Tuning an antibody Fv against a DUF1330 protein

A histidine followed by a serine and a proline was the most distinctive landmark of this site, a mostly helical face of a DUF1330 domain-containing protein from Gammaproteobacteria. All structures and effects here were computed, so however believable, they remain unmeasured predictions.

Target: MSAYVIVEITDKDDAAKNRYAQAAGPIVEGFGGKFVARGPVTVLHGAGALERGLVIEFTDREAALTWYHSPEYQALIEIRNIAFDSRFVLIG

Starting Fv: VH: EVQLVESGGDLVKPGGSLKLSCAASGFIIEKYFISWVRQTPDKRLEWVATILIILDLIYYPDTVKGRFTISRDNAKNTLYLQMSSLKSEDTAMYYCTRRGYFGKGGRNQADYWGQGTSVTVSS VL: NIMMTQSPSSLAVSAGEKVTMNCKSSQSLLNEYTKKNYLAWYQQKPGQSPKLLIYWASKRASGVPDRFTGSGSGTDFTLTISSVQTEDLAVYYCHQNYKVSQSTFGGGTKLEIK

The predicted pose of the binder on its target:
């Protein structure tokens, strides 16, 4: 059963965003993740949406958790928090 | 062939400054965590700086924070360690090390070390 | 900071003997998701740079003879040399990098050959 990481973000700092983006994609892919959707968020119902979203597919829940908690990805979180307001959830 | 070559070690007086170089070949330094590690005369090893160039992430322990600064020249595939306000306890052999490759789930351990460059801080 | 304690500080053995040395960390080095212990062993022969022997607590680095065995998990780790050779004269260091932002070496175990 595939697992999905749903990410919503609003940009805060363009320099930090560019630095994060250079590393985040290769790390996701190195742990077997695939970016299967991305784009602006349009609210169909509800409040409190962030501006952009992306969906990352992993083989299973364990693969997604292994990626997120890896030393490689965890090293990015400081710059990620400078770059964005963000929300990460795992479904699957 | 992966190589790291340190240079720039010298004898300096307390309060002085020195710039060390780490020239890398056989790999692109931007995609690895690269560290400076020093070995004091009593043979203890101490980490003194880590950089991941592609993210411009730089970490220092409190013992050197504010006194040591990493910089780089990507065209020369070279890192620098600028040391200022040097103290006698900064006397050591300074090694440049390659740590884990980010993005591939690899090990985050120093798998290549240079030969070291000797720094002596003495009056 | 994670503190690393090695024991003994030195030991002397005859060639062919088995050697065991220990490393203890002040907190767990096991990442429950990656299933890896972020503990390494380095060998430093006289006049040389340190050389990686073992990573992830028990995985031998390329070219390391199988007489070197790493074991342990969490906070307690062991390096074993099953039949010491004269070229194994060195100081052995354990090292943690549980987070990339901070790393710590043990104080070393000096191995002498009688």
């Amino acid at each position: 059963m595939s697992a999905y990481v749903i990410v919503e973000i609003t940009d805060k700092d363009d320099a930090a965003k560019n630095r994060y983006a250079q590393a985040a994609g290769p790390i996701v892919e190195g742990f077997g993740g695939k970016f299967v959707a991305r784009g602006p968020v349009t609210v169909l119902h509800g409040a409190g949406a962030l501006e952009r979203g992306l969906v990352i597919e992993f083989t299973d829940r364990e693969a997604a958790l292994t990626w997120y908690h890896s030393p490689e990805y965890q090293a990015l979180i400081e710059i990620r928090n400078i770059a964005f307001d963000s929300r990460f959830v795992l479904i699957g | 062939e992966v190589q790291l070559v340190e240079s720039g070690g010298d004898l300096v007086k307390p309060g002085g400054s020195l710039k060390l170089s780490c020239a890398a070949s056989g790999f692109i330094i931007e995609k690895y965590f690269i560290s400076w590690v020093r070995q004091t005369p009593d043979k203890r090893l101490e980490w003194v700086a880590t950089i991941l160039i592609i993210l411009d992430l730089i970490y220092y322990p409190d013992t050197v924070k504010g006194r040591f600064t990493i910089s780089r020249d990507n065209a020369k595939n070279t890192l620098y360690l600028q040391m200022s306000s040097l103290k006698s306890e900064d006397t050591a052999m300074y090694y440049c090390t390659r740590r884990g490759y980010f993005g591939k789930g690899g090990r985050n351990q120093a798998d290549y070390w240079g030969q070291g460059t000797s720094v002596t801080v003495s009056s | 900071n994670i503190m690393m304690t090695q024991s003994p500080s030195s030991l002397a053995v005859s060639a062919g003997e088995k050697v065991t040395m220990n490393c203890k960390s002040s907190q767990s080095l096991l990442n429950e998701y990656t299933k890896k212990n972020y503990l390494a062993w380095y060998q430093q022969k006289p006049g040389q740079s340190p050389k990686l022997l073992i990573y992830w607590a028990s995985k031998r680095a390329s070219g390391v003879p199988d007489r070197f065995t790493g074991s342990g998990s969490g906070t307690d780790f062991t390096l074993t040399i099953s039949s010491v050779q004269t070229e194994d004269l060195a100081v052995y260091y354990c090292h943690q990098n549980y987070k990339v932002s901070q790393s710590t070496f043990g104080g070393g175990t000096k191995l002498e050959i009688k």

H: and L: mark the antibody's heavy and light chains, and unprefixed residues belong to the target. Numbering is sequential along each chain.

Initially, CDR-H2 lay against Arg19, Gln22, Ala23 and Leu76. In CDR-H3, H:Phe102 covered Ala23 and Ile27, while the H:Gly106 backbone hydrogen-bonded to Glu72. The light chain gathered around His69 and Pro71. Each trial was built on, and compared with, the best design so far.

Trial 1 combined H:p.Gly105Trp and L:p.Thr34His, and was strongly disfavored by the calculation. H:Gly105 in CDR-H3 had grazed Phe31 and Glu72, and L:Thr34 in CDR-L1 had rested on Ser70. The variant could not be placed reliably. Tryptophan may have crowded a turn suited to glycine, but either change could have been responsible, and both were dropped.

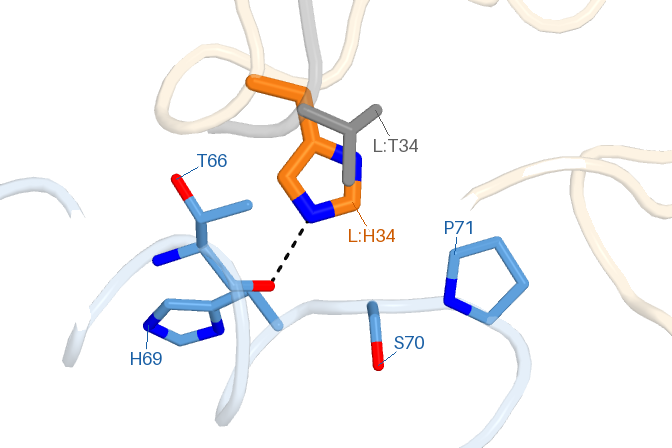
L:p.Thr34His near Thr66, His69, Ser70 and Pro71, with the old side chain gray, the new one orange and the target blue. These views use one predicted model apiece and draw its polar contacts as dashes; the text follows the consensus of the predictions, so the two can differ.

Trial 2, H:p.Leu55Ala with L:p.Tyr98Glu, was predicted to be beneficial and became the best design so far. In CDR-H2, alanine gave up leucine's packing on Arg19, Ala23 and Leu76 but retained the backbone hydrogen bond to Arg19. L:Glu98 in CDR-L3 only brushed Pro71, like the tyrosine. L:Val100 left Pro71, while H:Phe33 reached Ala75 and H:Phe102 reached Pro26. Perhaps the smaller residue let the heavy chain settle closer.

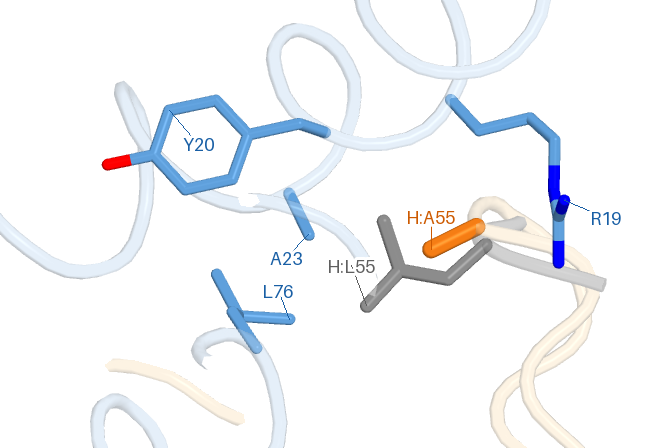
H:p.Leu55Ala beside Arg19, Tyr20, Ala23 and Leu76.

Trial 3 introduced H:p.Leu52Val and H:p.Phe102Tyr, which were predicted to be deleterious and were discarded. Shortening H:Leu52 in CDR-H2 removed a faint contact with Ala23. H:Tyr102 held Pro26 and Ile27 but traded Ala23 for Glu72. Thinner coverage of that nonpolar patch may have outweighed a new hydrogen bond from H:Tyr59 to Glu78.

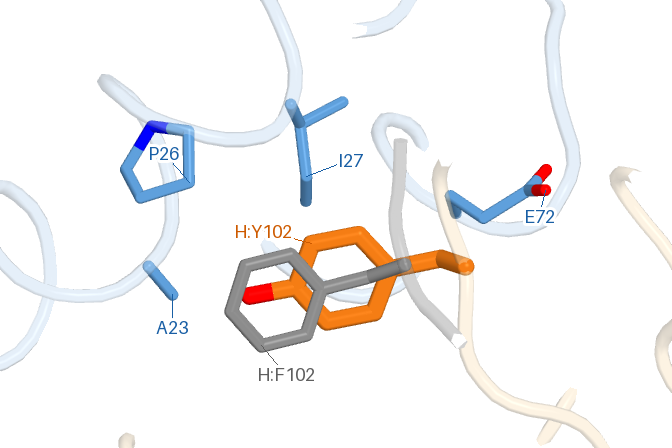
H:p.Phe102Tyr with Ala23, Pro26, Ile27 and Glu72.

Trial 4 paired H:p.Phe102Ile with L:p.Asn31Arg. The pair was predicted to be neutral and was not adopted. Isoleucine covered Ala23, Pro26 and Ile27 just as phenylalanine had, suggesting that a ring was unnecessary. In CDR-L1, arginine preserved asparagine's hydrogen bond to the His69 backbone and added packing on Pro71, though H:Phe33 slipped off Ala75.

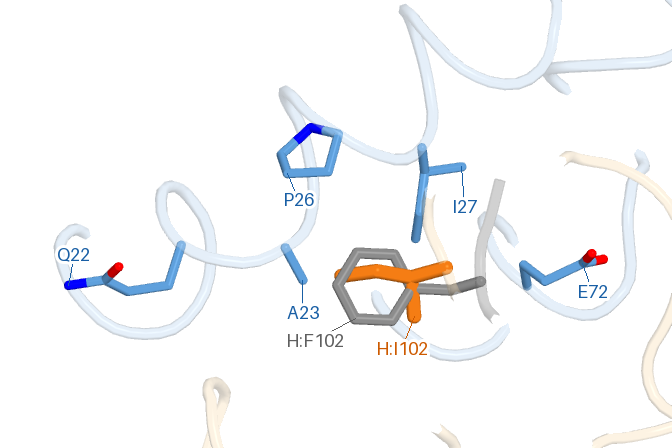
H:p.Phe102Ile among Gln22, Ala23, Pro26, Ile27 and Glu72.

Trial 5 made H:p.Ala55Leu and L:p.Thr34Ile, which were predicted to be highly deleterious. H:Ala55 had bonded to Arg19 through its backbone and L:Thr34 had lain against Thr66 and Ser70, but the variant had no trustworthy binding mode. Since the starting design had accommodated H:Leu55, a simple clash was an incomplete explanation. Neither change was kept.

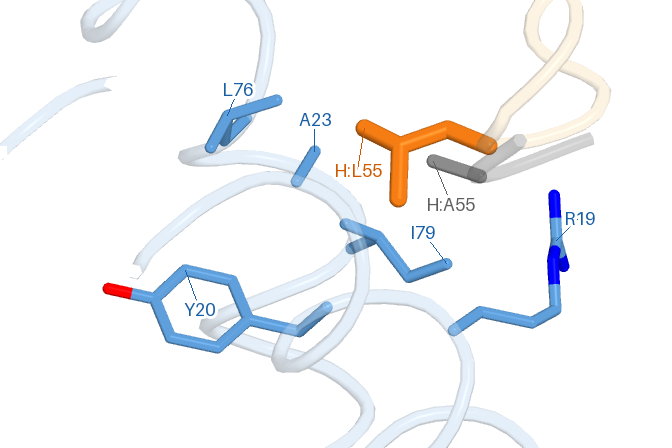
H:p.Ala55Leu near Arg19, Tyr20, Ala23, Leu76 and Ile79.

In trial 6, H:p.Leu52Phe and H:p.Gly103Met were disfavored by the calculation and set aside. H:Phe52 packed on Ala23 and Ile27, more firmly than leucine had, while H:Met103 in CDR-H3 lost glycine's light contact with Pro26 and Ile27. The backbone hydrogen bonds from H:Ala55 and H:Asp56 to Arg19 vanished, as did H:Leu57's packing on Ile79. The extra bulk may have levered CDR-H2 away.

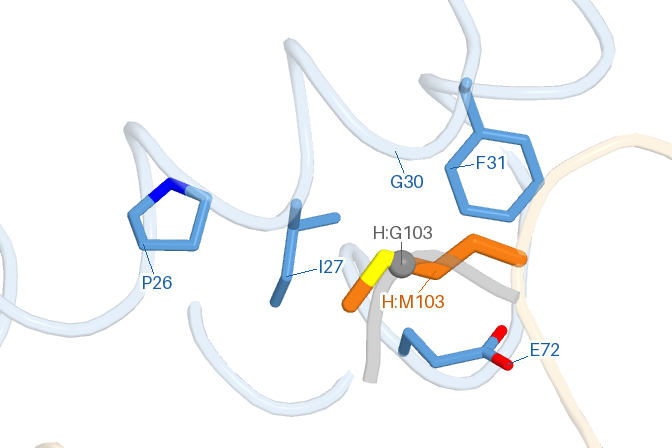
H:p.Gly103Met with Pro26, Ile27, Gly30, Phe31 and Glu72.

Trial 7 brought H:p.Gly103Glu and L:p.Tyr33Trp, a pair predicted to be deleterious and not retained. Glutamate made no lasting target contact, and the H:Gly106 bond to Glu72 disappeared. Together with the methionine result, this hinted that the loop preferred glycine's compactness here. In CDR-L1, tryptophan stayed on His69 but lost tyrosine's contact with Leu65.

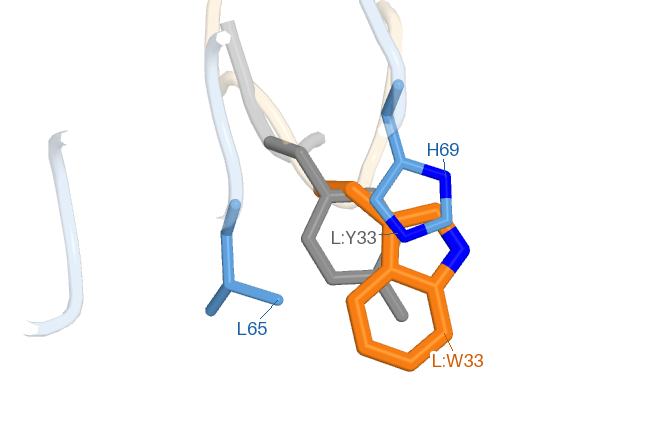
L:p.Tyr33Trp beside Leu65 and His69.

Trial 8 tested H:p.Leu57Phe with L:p.Val100Leu. The calculation disfavored them, so neither went forward. In CDR-H2, phenylalanine added Glu78 to leucine's contact with Ile79, but in CDR-L3, leucine only skimmed Ala75, where valine had packed. A short, branched side chain may have fitted that helix surface better.

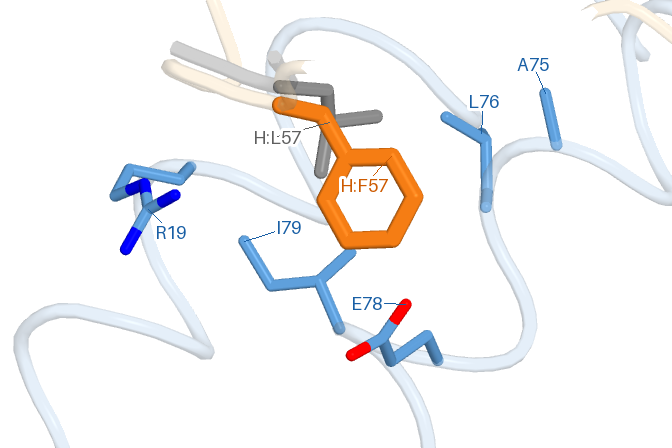
H:p.Leu57Phe near Arg19, Ala75, Leu76, Glu78 and Ile79.

In trial 9, H:p.Phe102Thr and L:p.Glu98Lys were predicted to be neutral, leaving the best design so far in place. Threonine lost Ala23 and only brushed Pro26 and Ile27, perhaps offset by H:Leu57 gaining Ala75 and L:Val100 regaining Pro71. L:Lys98 remained marginal to Pro71, so charge there seemed to matter little.

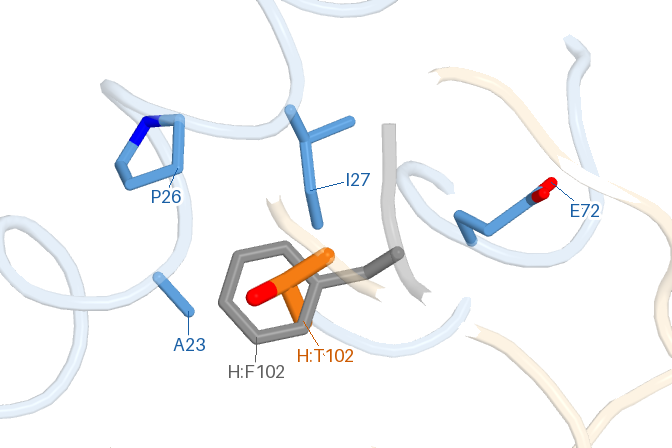
H:p.Phe102Thr with Ala23, Pro26, Ile27 and Glu72.

Trial 10, H:p.Tyr59Leu plus H:p.Tyr101Arg, was disfavored by the calculation and abandoned. Leucine, lacking a hydroxyl, could not replace H:Tyr59's hydrogen bond from CDR-H2 to the Ala75 backbone. In CDR-H3, H:Arg101 only grazed Glu72, as tyrosine had, so no salt bridge compensated.

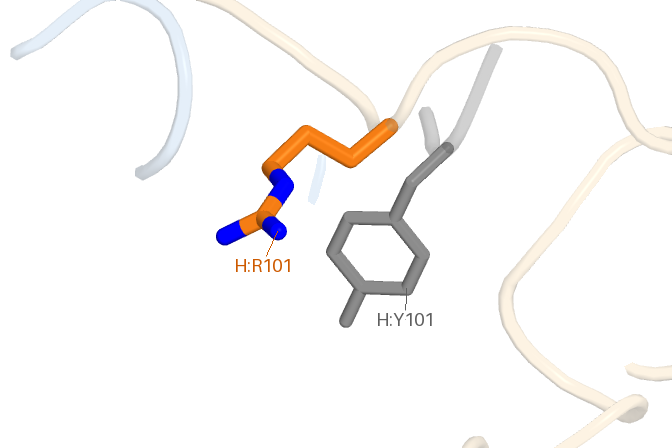
H:p.Tyr101Arg, with no target residue near enough to draw.

Trial 11 changed CDR-L1 with L:p.Tyr33Lys and L:p.Lys36His. Predicted to be beneficial, it became the best design so far. L:Lys33 kept His69 and released Leu65, while L:His36 packed on and hydrogen-bonded to Thr66, where lysine had made no stable contact. The Fv also shifted, bringing H:Arg99 into a salt bridge with Glu72 and H:Leu57 onto Ala75. These gains apparently outweighed losing H:Phe102's packing on Pro26 and the hydrogen bonds from H:Tyr59 and H:Gly106.

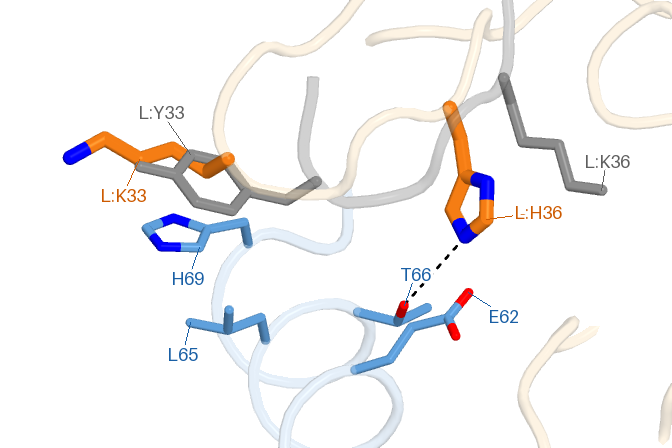
L:p.Tyr33Lys and L:p.Lys36His near Glu62, Leu65, Thr66 and His69.

Trial 12 altered CDR-H3 with H:p.Arg99Tyr and H:p.Ala110Leu, which were predicted to be deleterious and were dropped. Uncharged tyrosine hardly reached Glu72, giving up arginine's packing and salt bridge. Neither H:Ala110 nor H:Leu110 engaged the target, making the lost charge pair the likelier cause.

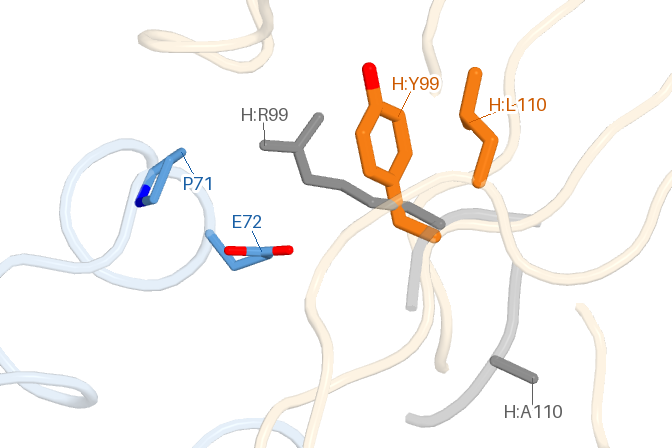
H:p.Arg99Tyr and H:p.Ala110Leu with Pro71 and Glu72.

Trial 13 joined H:p.Asn108Ser to L:p.Thr34Ile. The calculation favored the pair, and both were carried forward. L:Ile34 kept threonine's His69 contact and exchanged Thr66 for Leu65, a natural partner for a hydrophobic side chain. H:Ser108 just reached Gly30, whereas asparagine had stayed clear of the target. Nearby in CDR-H3, H:Lys104 met Asp60, H:Arg107 packed on Gly30, and H:Gly105 formed a backbone-to-backbone hydrogen bond with Gly32. H:Arg99's packing on Glu72, H:Tyr101's on Ile27 and L:His36's bond to Thr66 were lost. The contrast with trial 5 suggested that isoleucine's effect depended on the rest of the design.

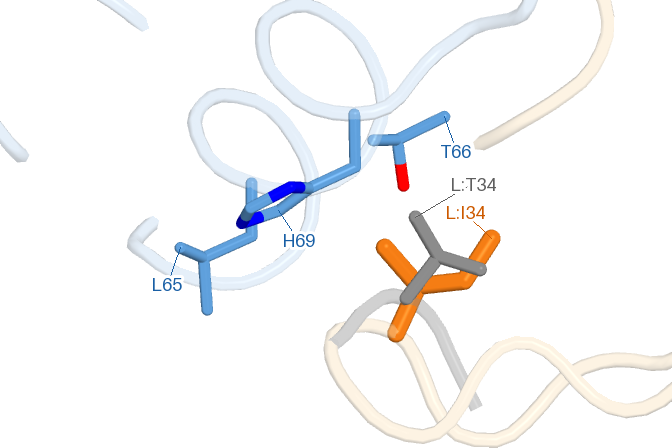
L:p.Thr34Ile beside Leu65, Thr66 and His69.

Trial 14 put H:p.Leu52Val and H:p.Asp56Glu into CDR-H2. They were strongly disfavored by the calculation and discarded. Valine lost leucine's light contacts with Ala23, Ile27 and Leu76, while glutamate, like aspartate, only skimmed Arg19. H:Leu57 came off Ala75 and Ile79, suggesting a displaced loop, although H:Phe33 and H:Tyr101 gained Ile27.

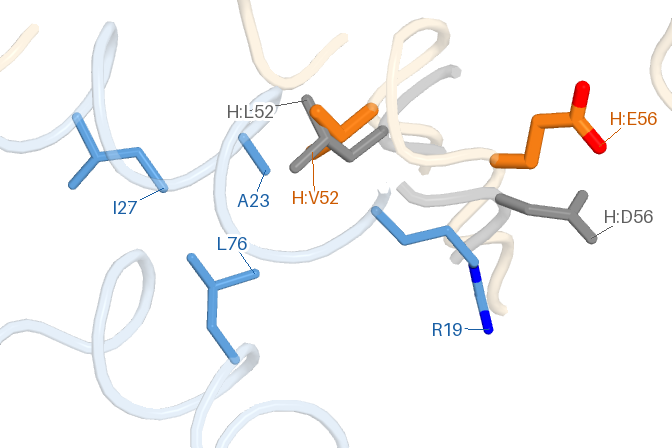
H:p.Leu52Val and H:p.Asp56Glu with Arg19, Ala23, Ile27 and Leu76.

In trial 15, L:p.Lys33His and L:p.Ile34Gly were predicted to be deleterious and were not kept. Histidine still packed on His69, but glycine had no side chain to cover Leu65 and scarcely met His69. L:His36 regained its bond to Thr66, yet L:Tyr38 lost its bond to the His69 backbone and H:Gly105 its bond to Gly32. Removing the hydrophobic contact may have loosened the wider interface.

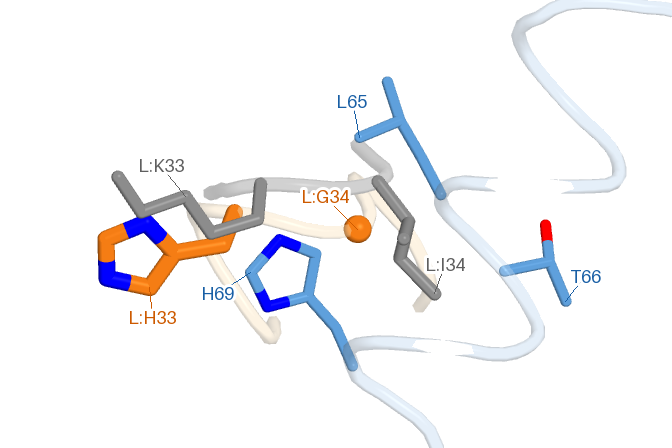
L:p.Lys33His and L:p.Ile34Gly near Leu65, Thr66 and His69.

The overall best came from trial 13 and was strongly favored over the start, with a confidently predicted interface. It carried H:p.Leu55Ala, H:p.Asn108Ser, L:p.Tyr33Lys, L:p.Thr34Ile, L:p.Lys36His and L:p.Tyr98Glu.

Final Fv: VH: EVQLVESGGDLVKPGGSLKLSCAASGFIIEKYFISWVRQTPDKRLEWVATILIIADLIYYPDTVKGRFTISRDNAKNTLYLQMSSLKSEDTAMYYCTRRGYFGKGGRSQADYWGQGTSVTVSS VL: NIMMTQSPSSLAVSAGEKVTMNCKSSQSLLNEKIKHNYLAWYQQKPGQSPKLLIYWASKRASGVPDRFTGSGSGTDFTLTISSVQTEDLAVYYCHQNEKVSQSTFGGGTKLEIK

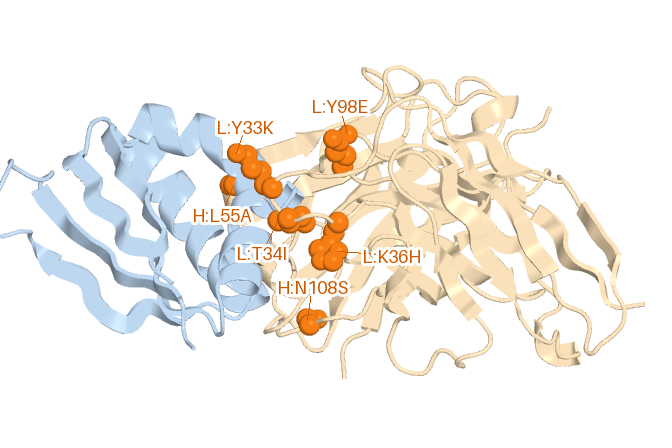
The final complex, with the target pale blue, the Fv pale orange and side chains differing from the start as orange spheres.

Because changes came in pairs, individual credit remained uncertain. Overall, the predictions favored surrounding His69, with L:Lys33 against it, hydrophobic L:Ile34 bridging to Leu65, and L:Tyr38 bonding to its backbone. Compact L:Val100 covered Pro71, and polar L:His36 hydrogen-bonded to Glu62 in the final model. In CDR-H2 they favored small H:Ala55 at Arg19, with aliphatic H:Ile54 on Gln22 and Ala23 and H:Leu57 on Ala75 and Ile79. CDR-H3 supplied backbone hydrogen bonds from H:Gly105 to Gly32 and H:Arg107 to Gly30, plus a positive charge, H:Lys104, for Asp60. Aromatic H:Phe33 and H:Tyr101 lay against Glu72. The calculation disfavored designs that resized H:Leu52, replaced H:Gly103 or H:Gly105 with larger residues, removed the charge of H:Arg99, or stripped L:Ile34 of its side chain.